# A nanobody against a cytoplasmic protein from Candidatus Omnitrophota

Target, a cytoplasmic protein (possibly one domain of it) from unclassified Candidatus Omnitrophota: MVIGTLQLELRFHKPRSLKEKRVLLKSLTARIRKQFNVSIAELDGMDVWQRSRVAIAAVGRGRSSVNRNLDYVLDFIHEERQIEITKQQMELL

Starting nanobody: QVQLQESGGGLVQAGGSLRLSCAASGNIFSNTTNGWYRQAPGKEREFVAAILRSGRTNYADSVKGRFTISRDNAKNTVYLQMNSLKPEDTAVYYCASLGNGYWGQGTQVTVSS

Co-folded model of the target and the binder:
């Protein structure tokens, strides 16, 4: 059994309010939960509209498949042009 | 078993360039996320750059536009091209095979004013 974690710092370019950031982040996390077998939670930045820190976790049988699934989540986030990844920490347990 | 070795560090003047290399003794860079991290004295290790399995790249804000990560799977090597270097870039730079959890020993980069 392998557990993979991915911690990200995200910068938001388009929102002009905390409400707009929360809508965008909620939409992103909902789509990630729907498309990928992962857990995702916001860890920090809830009171700041320009950035957020999130954690993602996946479980699987092997290191290669867990890493691949986390990379797919990263690729999905990359397609969000309003969002930039400014910190990335991946760990397999 | 698997060893990562950074090279290419050194002393350089502000505005200069360096190219770091991270060579592996085995095939550990294909099919995994690879990255560069750095640690200055008295500071925590911080993210610099990552290259995904897909080849997409992510950069820390402090280096975006100046640094480029790349990968040569045939040579089992990951690179970090560092341009327009600043004194703030002074640190020990570590490469990593993130999905496999392997880290190099680090190479010193010193940027003088």
């Amino acid at each position: 059994m392998v557990i993979g974690t991915l911690q990200l710092e995200l910068r938001f370019h388009k929102p002009r309010s905390l409400k707009e950031k929360r809508v965008l982040l909620k939409s992103l996390t909902a789509r990630i939960r729907k498309q990928f077998n992962v857990s995702i939670a916001e860890l920090d930045g809830m009171d700041v509209w320009q950035r957020s820190r999130v954690a993602i976790a996946a479980v699987g049988r092997g290191r290669s498949s867990v890493n691949r699934n986390l990379d797919y989540v990263l690729d999905f986030i990359h397609e969000e042009r309003q969002i930039e990844i400014t910190k990335q920490q991946m760990e397999l347990l | 078993q698997v060893q990562l070795q950074e090279s290419g560090g050194g002393l350089v003047q502000a505005g200069g360039s360096l190219r770091l290399s991270c060579a592996a003794s085995g095939n550990i860079f294909s099919n995994t996320t690879n990255g560069w991290y750095r640690q200055a004295p008295g500071k925590e290790r911080e993210f610099v750059a990552a290259i995904l399995r897909s080849g997409r790249t992510n950069y820390a804000d402090s280096v975006k536009g100046r640094f480029t990560i790349s990968r040569d799977n045939a040579k089992n090597t990951v690179y970090l091209q560092m341009n327009s270097l600043k004194p703030e870039d002074t640190a020990v730079y570590y490469c990593a095979s993130l999905g496999n959890g392997y880290w190099g020993q680090g190479t010193q980069v010193t940027v003088s004013s």

The site combined a helical face of the target, including N67, D71, L74, D75 and H78, with strand residues R11 and E84 to L92. The nanobody's CDR1 hydrogen-bonded to N67 and D71, while CDR2 followed the helix and reached across to I85 and Q88. Its framework met the strands: Y37 bonded to the backbone of Q88, F47 rested on T86, K87 and Q88, and D61 and K64 formed salt bridges with R11 and E84, respectively. Numbering is sequential along each chain, with no antibody scheme.

Every structure here was predicted, and every verdict on binding came from scoring those modelled interfaces, not from measurement. Each swap changed a nanobody residue, and each mutant was compared with the parent, the best design up to that point.

## The loops around target N67 and D75

T32R+G99A ranked worse than the parent, the starting nanobody. T32 had only grazed the target's N67 and D71, and G99 had lain loosely beside R63, N67, M90 and L92. The mutant could not be placed reliably on the target. Arginine may have been repelled by R63, or alanine may have constrained CDR3.

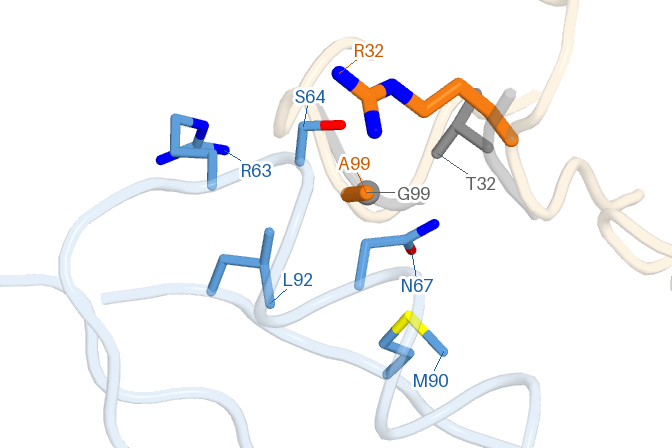
T32R+G99A laid onto the parent's pose near target R63, N67 and L92, with old side chains gray, new ones orange and target residues blue. The close-ups each come from a single predicted structure, whose polar contacts are dashed; the discussion ignores those that don't recur across predictions.

S54T+L98Y scored far below the parent and yielded no dependable binding geometry. S54 had hydrogen-bonded to the target's D75, and L98 had brushed Q88 and M90. Threonine retains a hydroxyl, so the bulky tyrosine was a plausible cause, though the swaps were not separated.

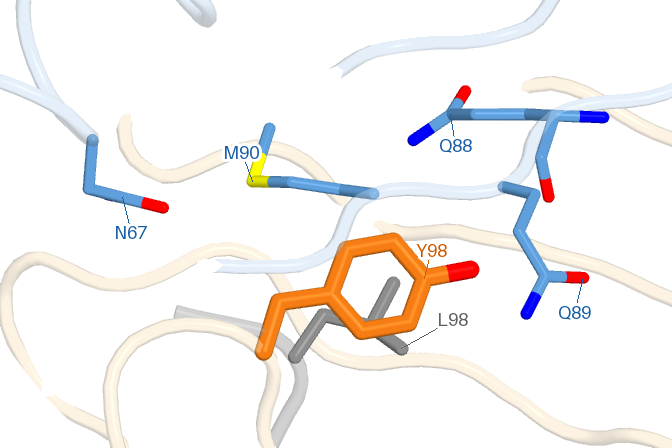
L98Y laid onto the parent's pose beside target N67, Q88 and M90.

T32G+R56S underperformed badly in silico. R56 had bonded to the backbone of the target's D75, leaned on H78 and formed a salt bridge with E79. Serine lacks that reach and charge, and glycine may have loosened CDR1, but the predicted complex was too uncertain to distinguish these effects.

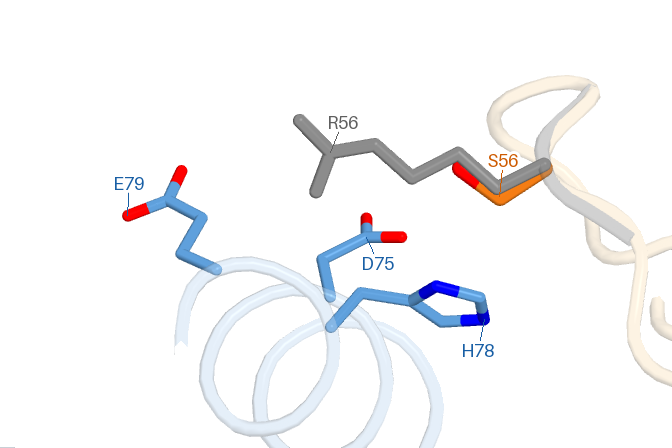
R56S laid onto the parent's pose near target D75, H78 and E79.

T32Q+S54Y ranked far worse, with no trustworthy pose. Glutamine lengthened a side chain that had made little contact, while tyrosine replaced the short hydrogen bond donor facing the target's D75. A rigid ring may have been hard to accommodate against the helix.

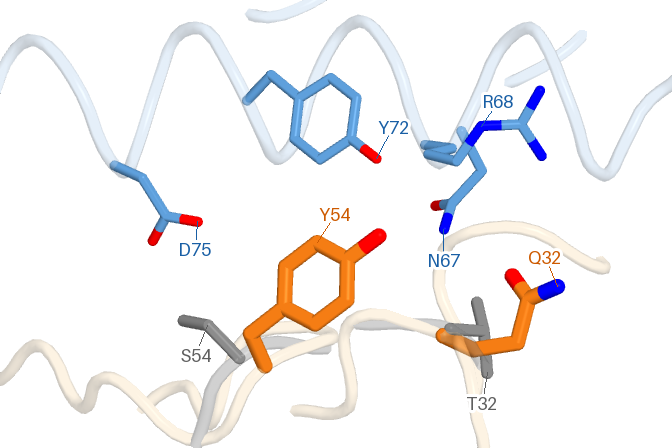
T32Q+S54Y laid onto the parent's pose near target N67, Y72 and D75.

## The middle of the helix and the adjoining strand

T32S+R53T scored about level with the parent and was not kept. R53 had lain against the target's R68 and D71, close to the like charge of R68. T53 removed that charge, preserved the backbone bond to D71 and added a side-chain bond to it, while S32 stayed marginal. Elsewhere, the nanobody's T33 gained bonds to N67 and L52 met D71, but N58 lost its bond to H78. Gains and losses may have cancelled.

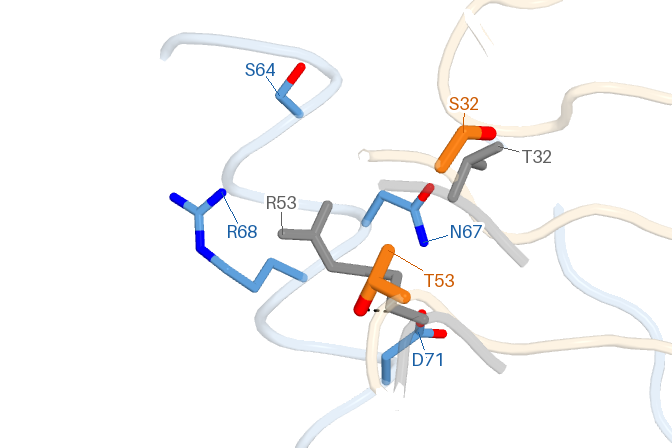
T32S+R53T beside target N67, R68 and D71.

With T32I+L98D, the design scored far below the parent and its placement became unreliable. Both original residues had touched the target only lightly. Aspartate beside the target's nonpolar M90 could have paid a cost for shedding water, although a contribution from isoleucine could not be excluded.

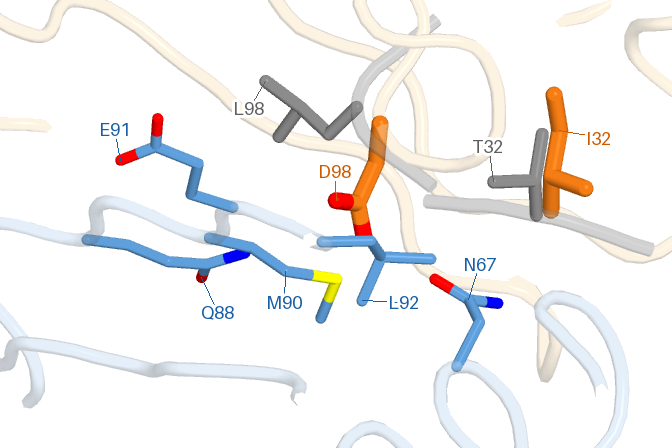
T32I+L98D laid onto the parent's pose near target N67, Q88 and M90.

R53Y+R56I also ranked far worse. It removed both arginines from CDR2, one lying on the target's R68 and D71, the other engaging D75, H78 and E79. No credible pose emerged. Leaving this acidic stretch without a positive partner in the loop may have mattered, as may the bulk of the ring.

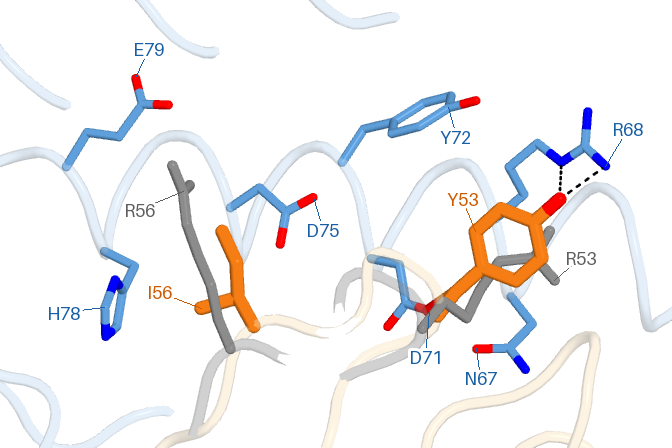
R53Y+R56I along target R68, D71, D75, H78 and E79.

## Between target H78 and L92

T32N+N58D underperformed the parent in silico by a wide margin, leaving the binding mode unresolved. N58 had joined helix to strand, hydrogen-bonding to the target's H78 and Q88 while resting on I85. Aspartate has nearly the same shape but is charged and lacks the amide donor. That suggested a need for the amide, although position 32 had changed too.

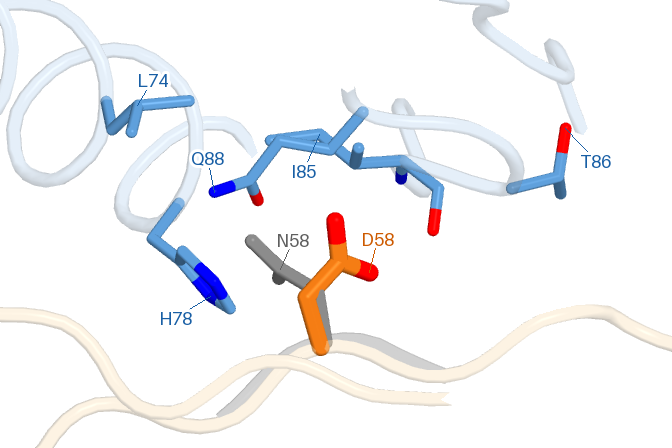
N58D laid onto the parent's pose among target H78, I85 and Q88.

N58F, a single swap, scored far below the parent. Phenylalanine could supply neither of the bonds to the target's H78 and Q88, and the prediction settled on no firm pose. Despite nonpolar I85 nearby, the position appeared to suit a compact, neutral, polar side chain.

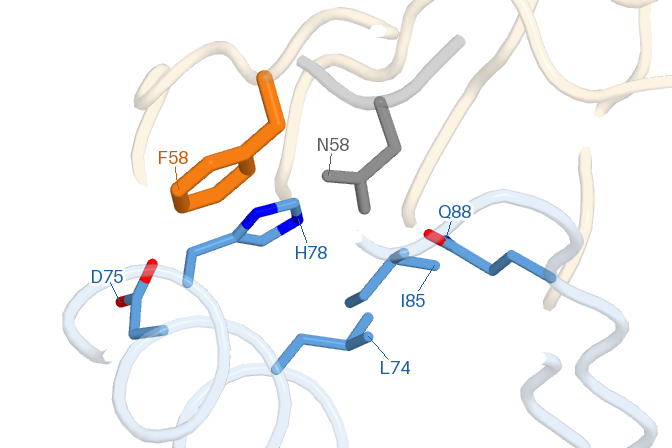
N58F near target L74, H78, I85 and Q88.

G99V alone ranked far worse, again without a dependable complex. Glycine's faint contacts with the target's R63, N67, M90 and L92 evidently did not mark an easily filled cavity. Together with the earlier mutant containing alanine, this suggested that CDR3 needed glycine's small size or backbone freedom.

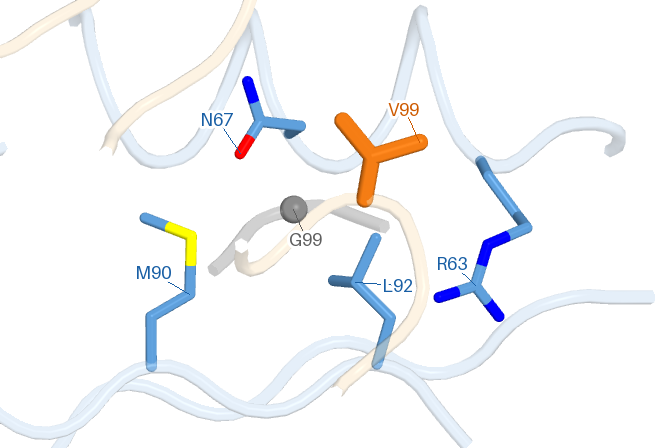
G99V laid onto the parent's pose near target R63, N67, M90 and L92.

## The helix from target R68 to E79

S54R+L98T outperformed the starting nanobody in silico and became the parent. Where serine had offered a hydrogen bond, R54 lay against the target's D75 and formed salt bridges with D75 and E79. T98 only skimmed M90. The pose shifted, bringing the nanobody's R53 onto Y72 and D75. A long, flexible cation suited this acidic patch chemically, but the gain belonged to the two swaps together.

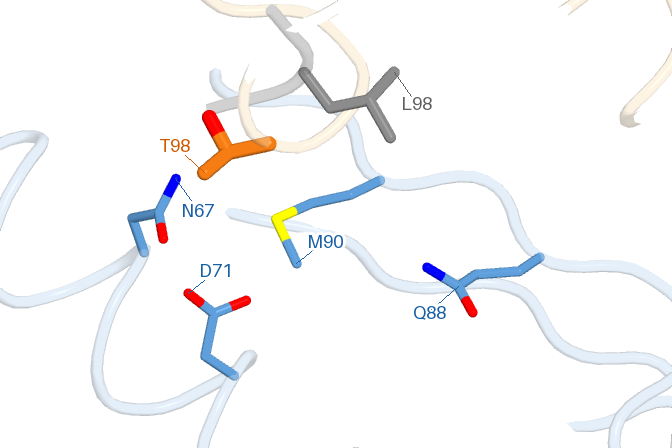
L98T near target N67, D71, Q88 and M90.

L52M+R54K scored below this new parent and was dropped. M52 kept leucine's contacts with the target's L74 and H78 and added D75, while the nanobody's A50 met Q88. K54, however, lost the salt bridges and hardly reached D75, and R53 lost its packing there. Positive charge alone seemed insufficient, perhaps because arginine's broad guanidinium group engages carboxylates better, though methionine may have shared the blame.

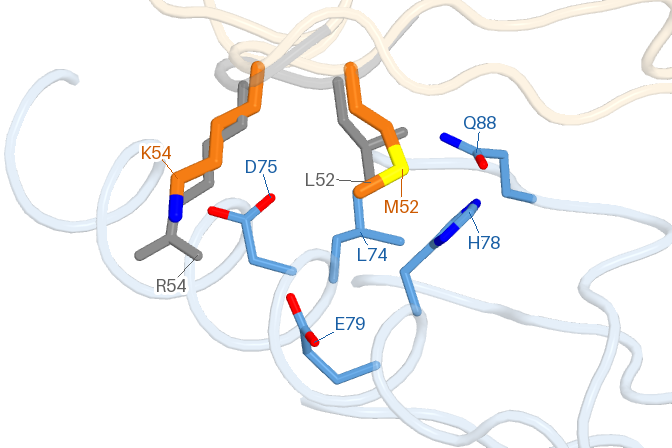
L52M+R54K beside target L74, D75, H78 and E79.

R53L ranked better and was carried forward. In the parent, R53 had rested on the target's Y72 and D75, with a salt bridge to D75. Leucine instead lay against R68 and D71 and restored the backbone bond to D71. The nanobody's T33 gained bonds to N67 and contact with M90, while L52 left H78. Giving up a salt bridge thus improved the prediction, possibly because a neutral side chain could settle beside R68 while R54 still served D75.

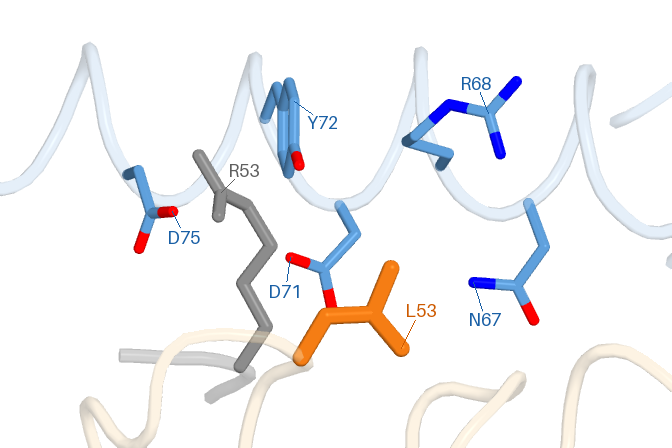
R53L among target R68, D71, Y72 and D75.

## The two ends of the helical face

T32Y+R56T scored above the parent and replaced it. T32 had scarcely met the target's N67, whereas Y32 spread across R63, S64, N67 and L92, its broad ring covering both helix and strand. T56 exchanged arginine's salt bridge to D75 for a hydrogen bond and stayed against H78. The nanobody's T98 also gained a bond to N67 and closer contact with M90. Unlike the earlier mutants that lost R56, this one had R54, which may have made the second charge dispensable.

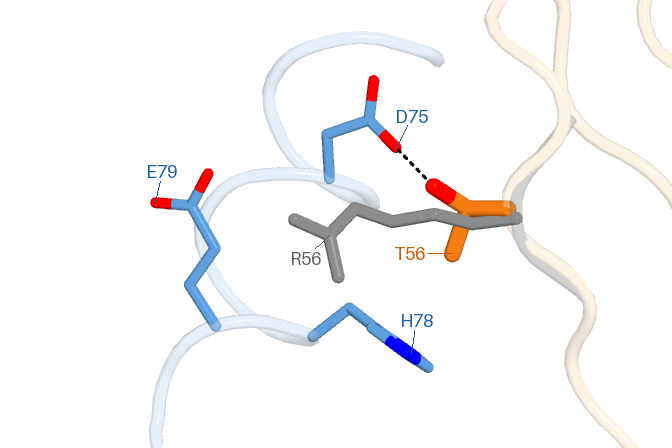
R56T beside target D75, H78 and E79.

Y32N underperformed in silico, so tyrosine stayed. Asparagine kept only a glancing contact with the target's N67 and gave up R63, S64 and L92. This single swap supported a contribution from the ring itself, probably through the surface it covered.

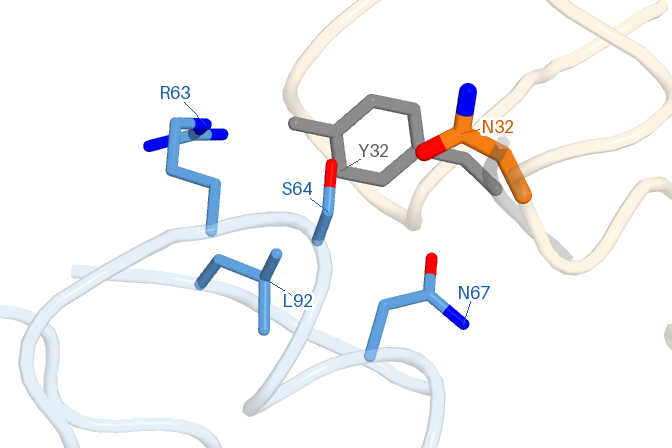
Y32N near target R63, S64, N67 and L92.

T57L ranked worse than the parent and was not adopted. Threonine and leucine alike made only slight contact with the target's H78, so the contacts did not explain the decline.

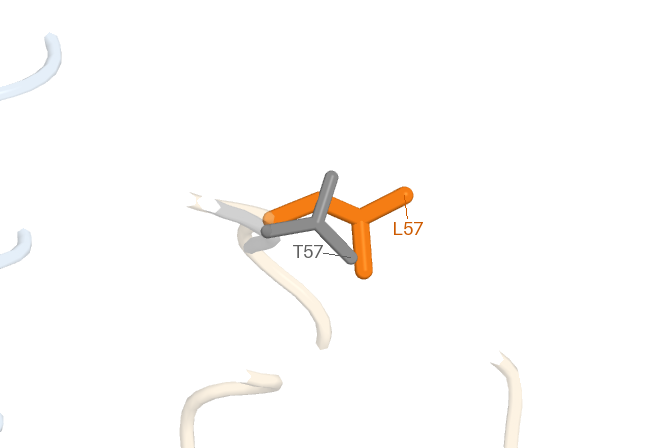
T57L, with no target residue close enough to be drawn.

## The complete interface

The best design carried T32Y+R53L+S54R+R56T+L98T. It ranked far better than the start, and its interface was predicted with confidence.

Final nanobody: QVQLQESGGGLVQAGGSLRLSCAASGNIFSNYTNGWYRQAPGKEREFVAAILLRGTTNYADSVKGRFTISRDNAKNTVYLQMNSLKPEDTAVYYCASTGNGYWGQGTQVTVSS

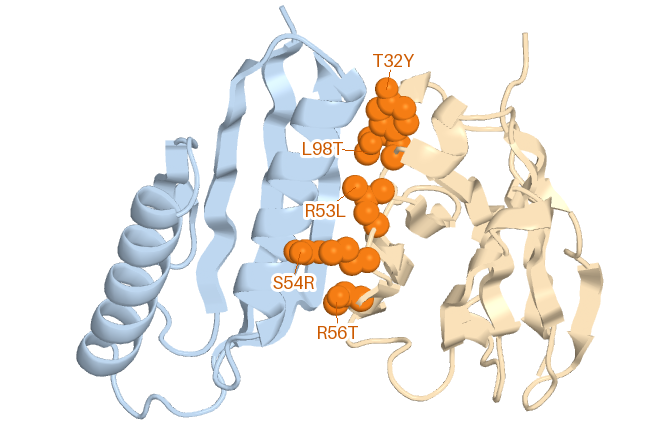
The whole final complex, with the target pale blue, the nanobody pale orange and side chains that differ from the start as orange spheres.

Along the target's helix, the predictions favored a broad aromatic residue at nanobody position 32, covering R63, S64, N67 and strand residue L92. Small hydroxyl side chains accompanied it, with T33 bonding to N67 and D71, and T98 bonding to N67 while touching M90 and L92. Leucine suited position 53 beside R68 once R54 was present. The target's D75 was best served by a salt bridge from R54 and a hydrogen bond from T56, with L52 lying against D71, L74 and D75.

Toward the strands, the favored design kept the neutral amide of N58 between the target's H78 and Q88. Framework residues Y37, F47, D61 and K64 retained their aromatic, hydrogen-bonding and ionic contacts, though none was varied.

The clearest things to avoid, judging from single swaps, were phenylalanine at 58, valine in place of G99, leucine at 57 and shrinking Y32 to asparagine. Paired swaps cast less certain doubt on aspartate at 58 or 98, tyrosine at 53, 54 or 98, lysine or threonine at 54, and removing R56 without another cation facing the acidic patch. Overall, the predictions favored one well-placed arginine in CDR2, neutral residues around it and aromatic coverage in CDR1.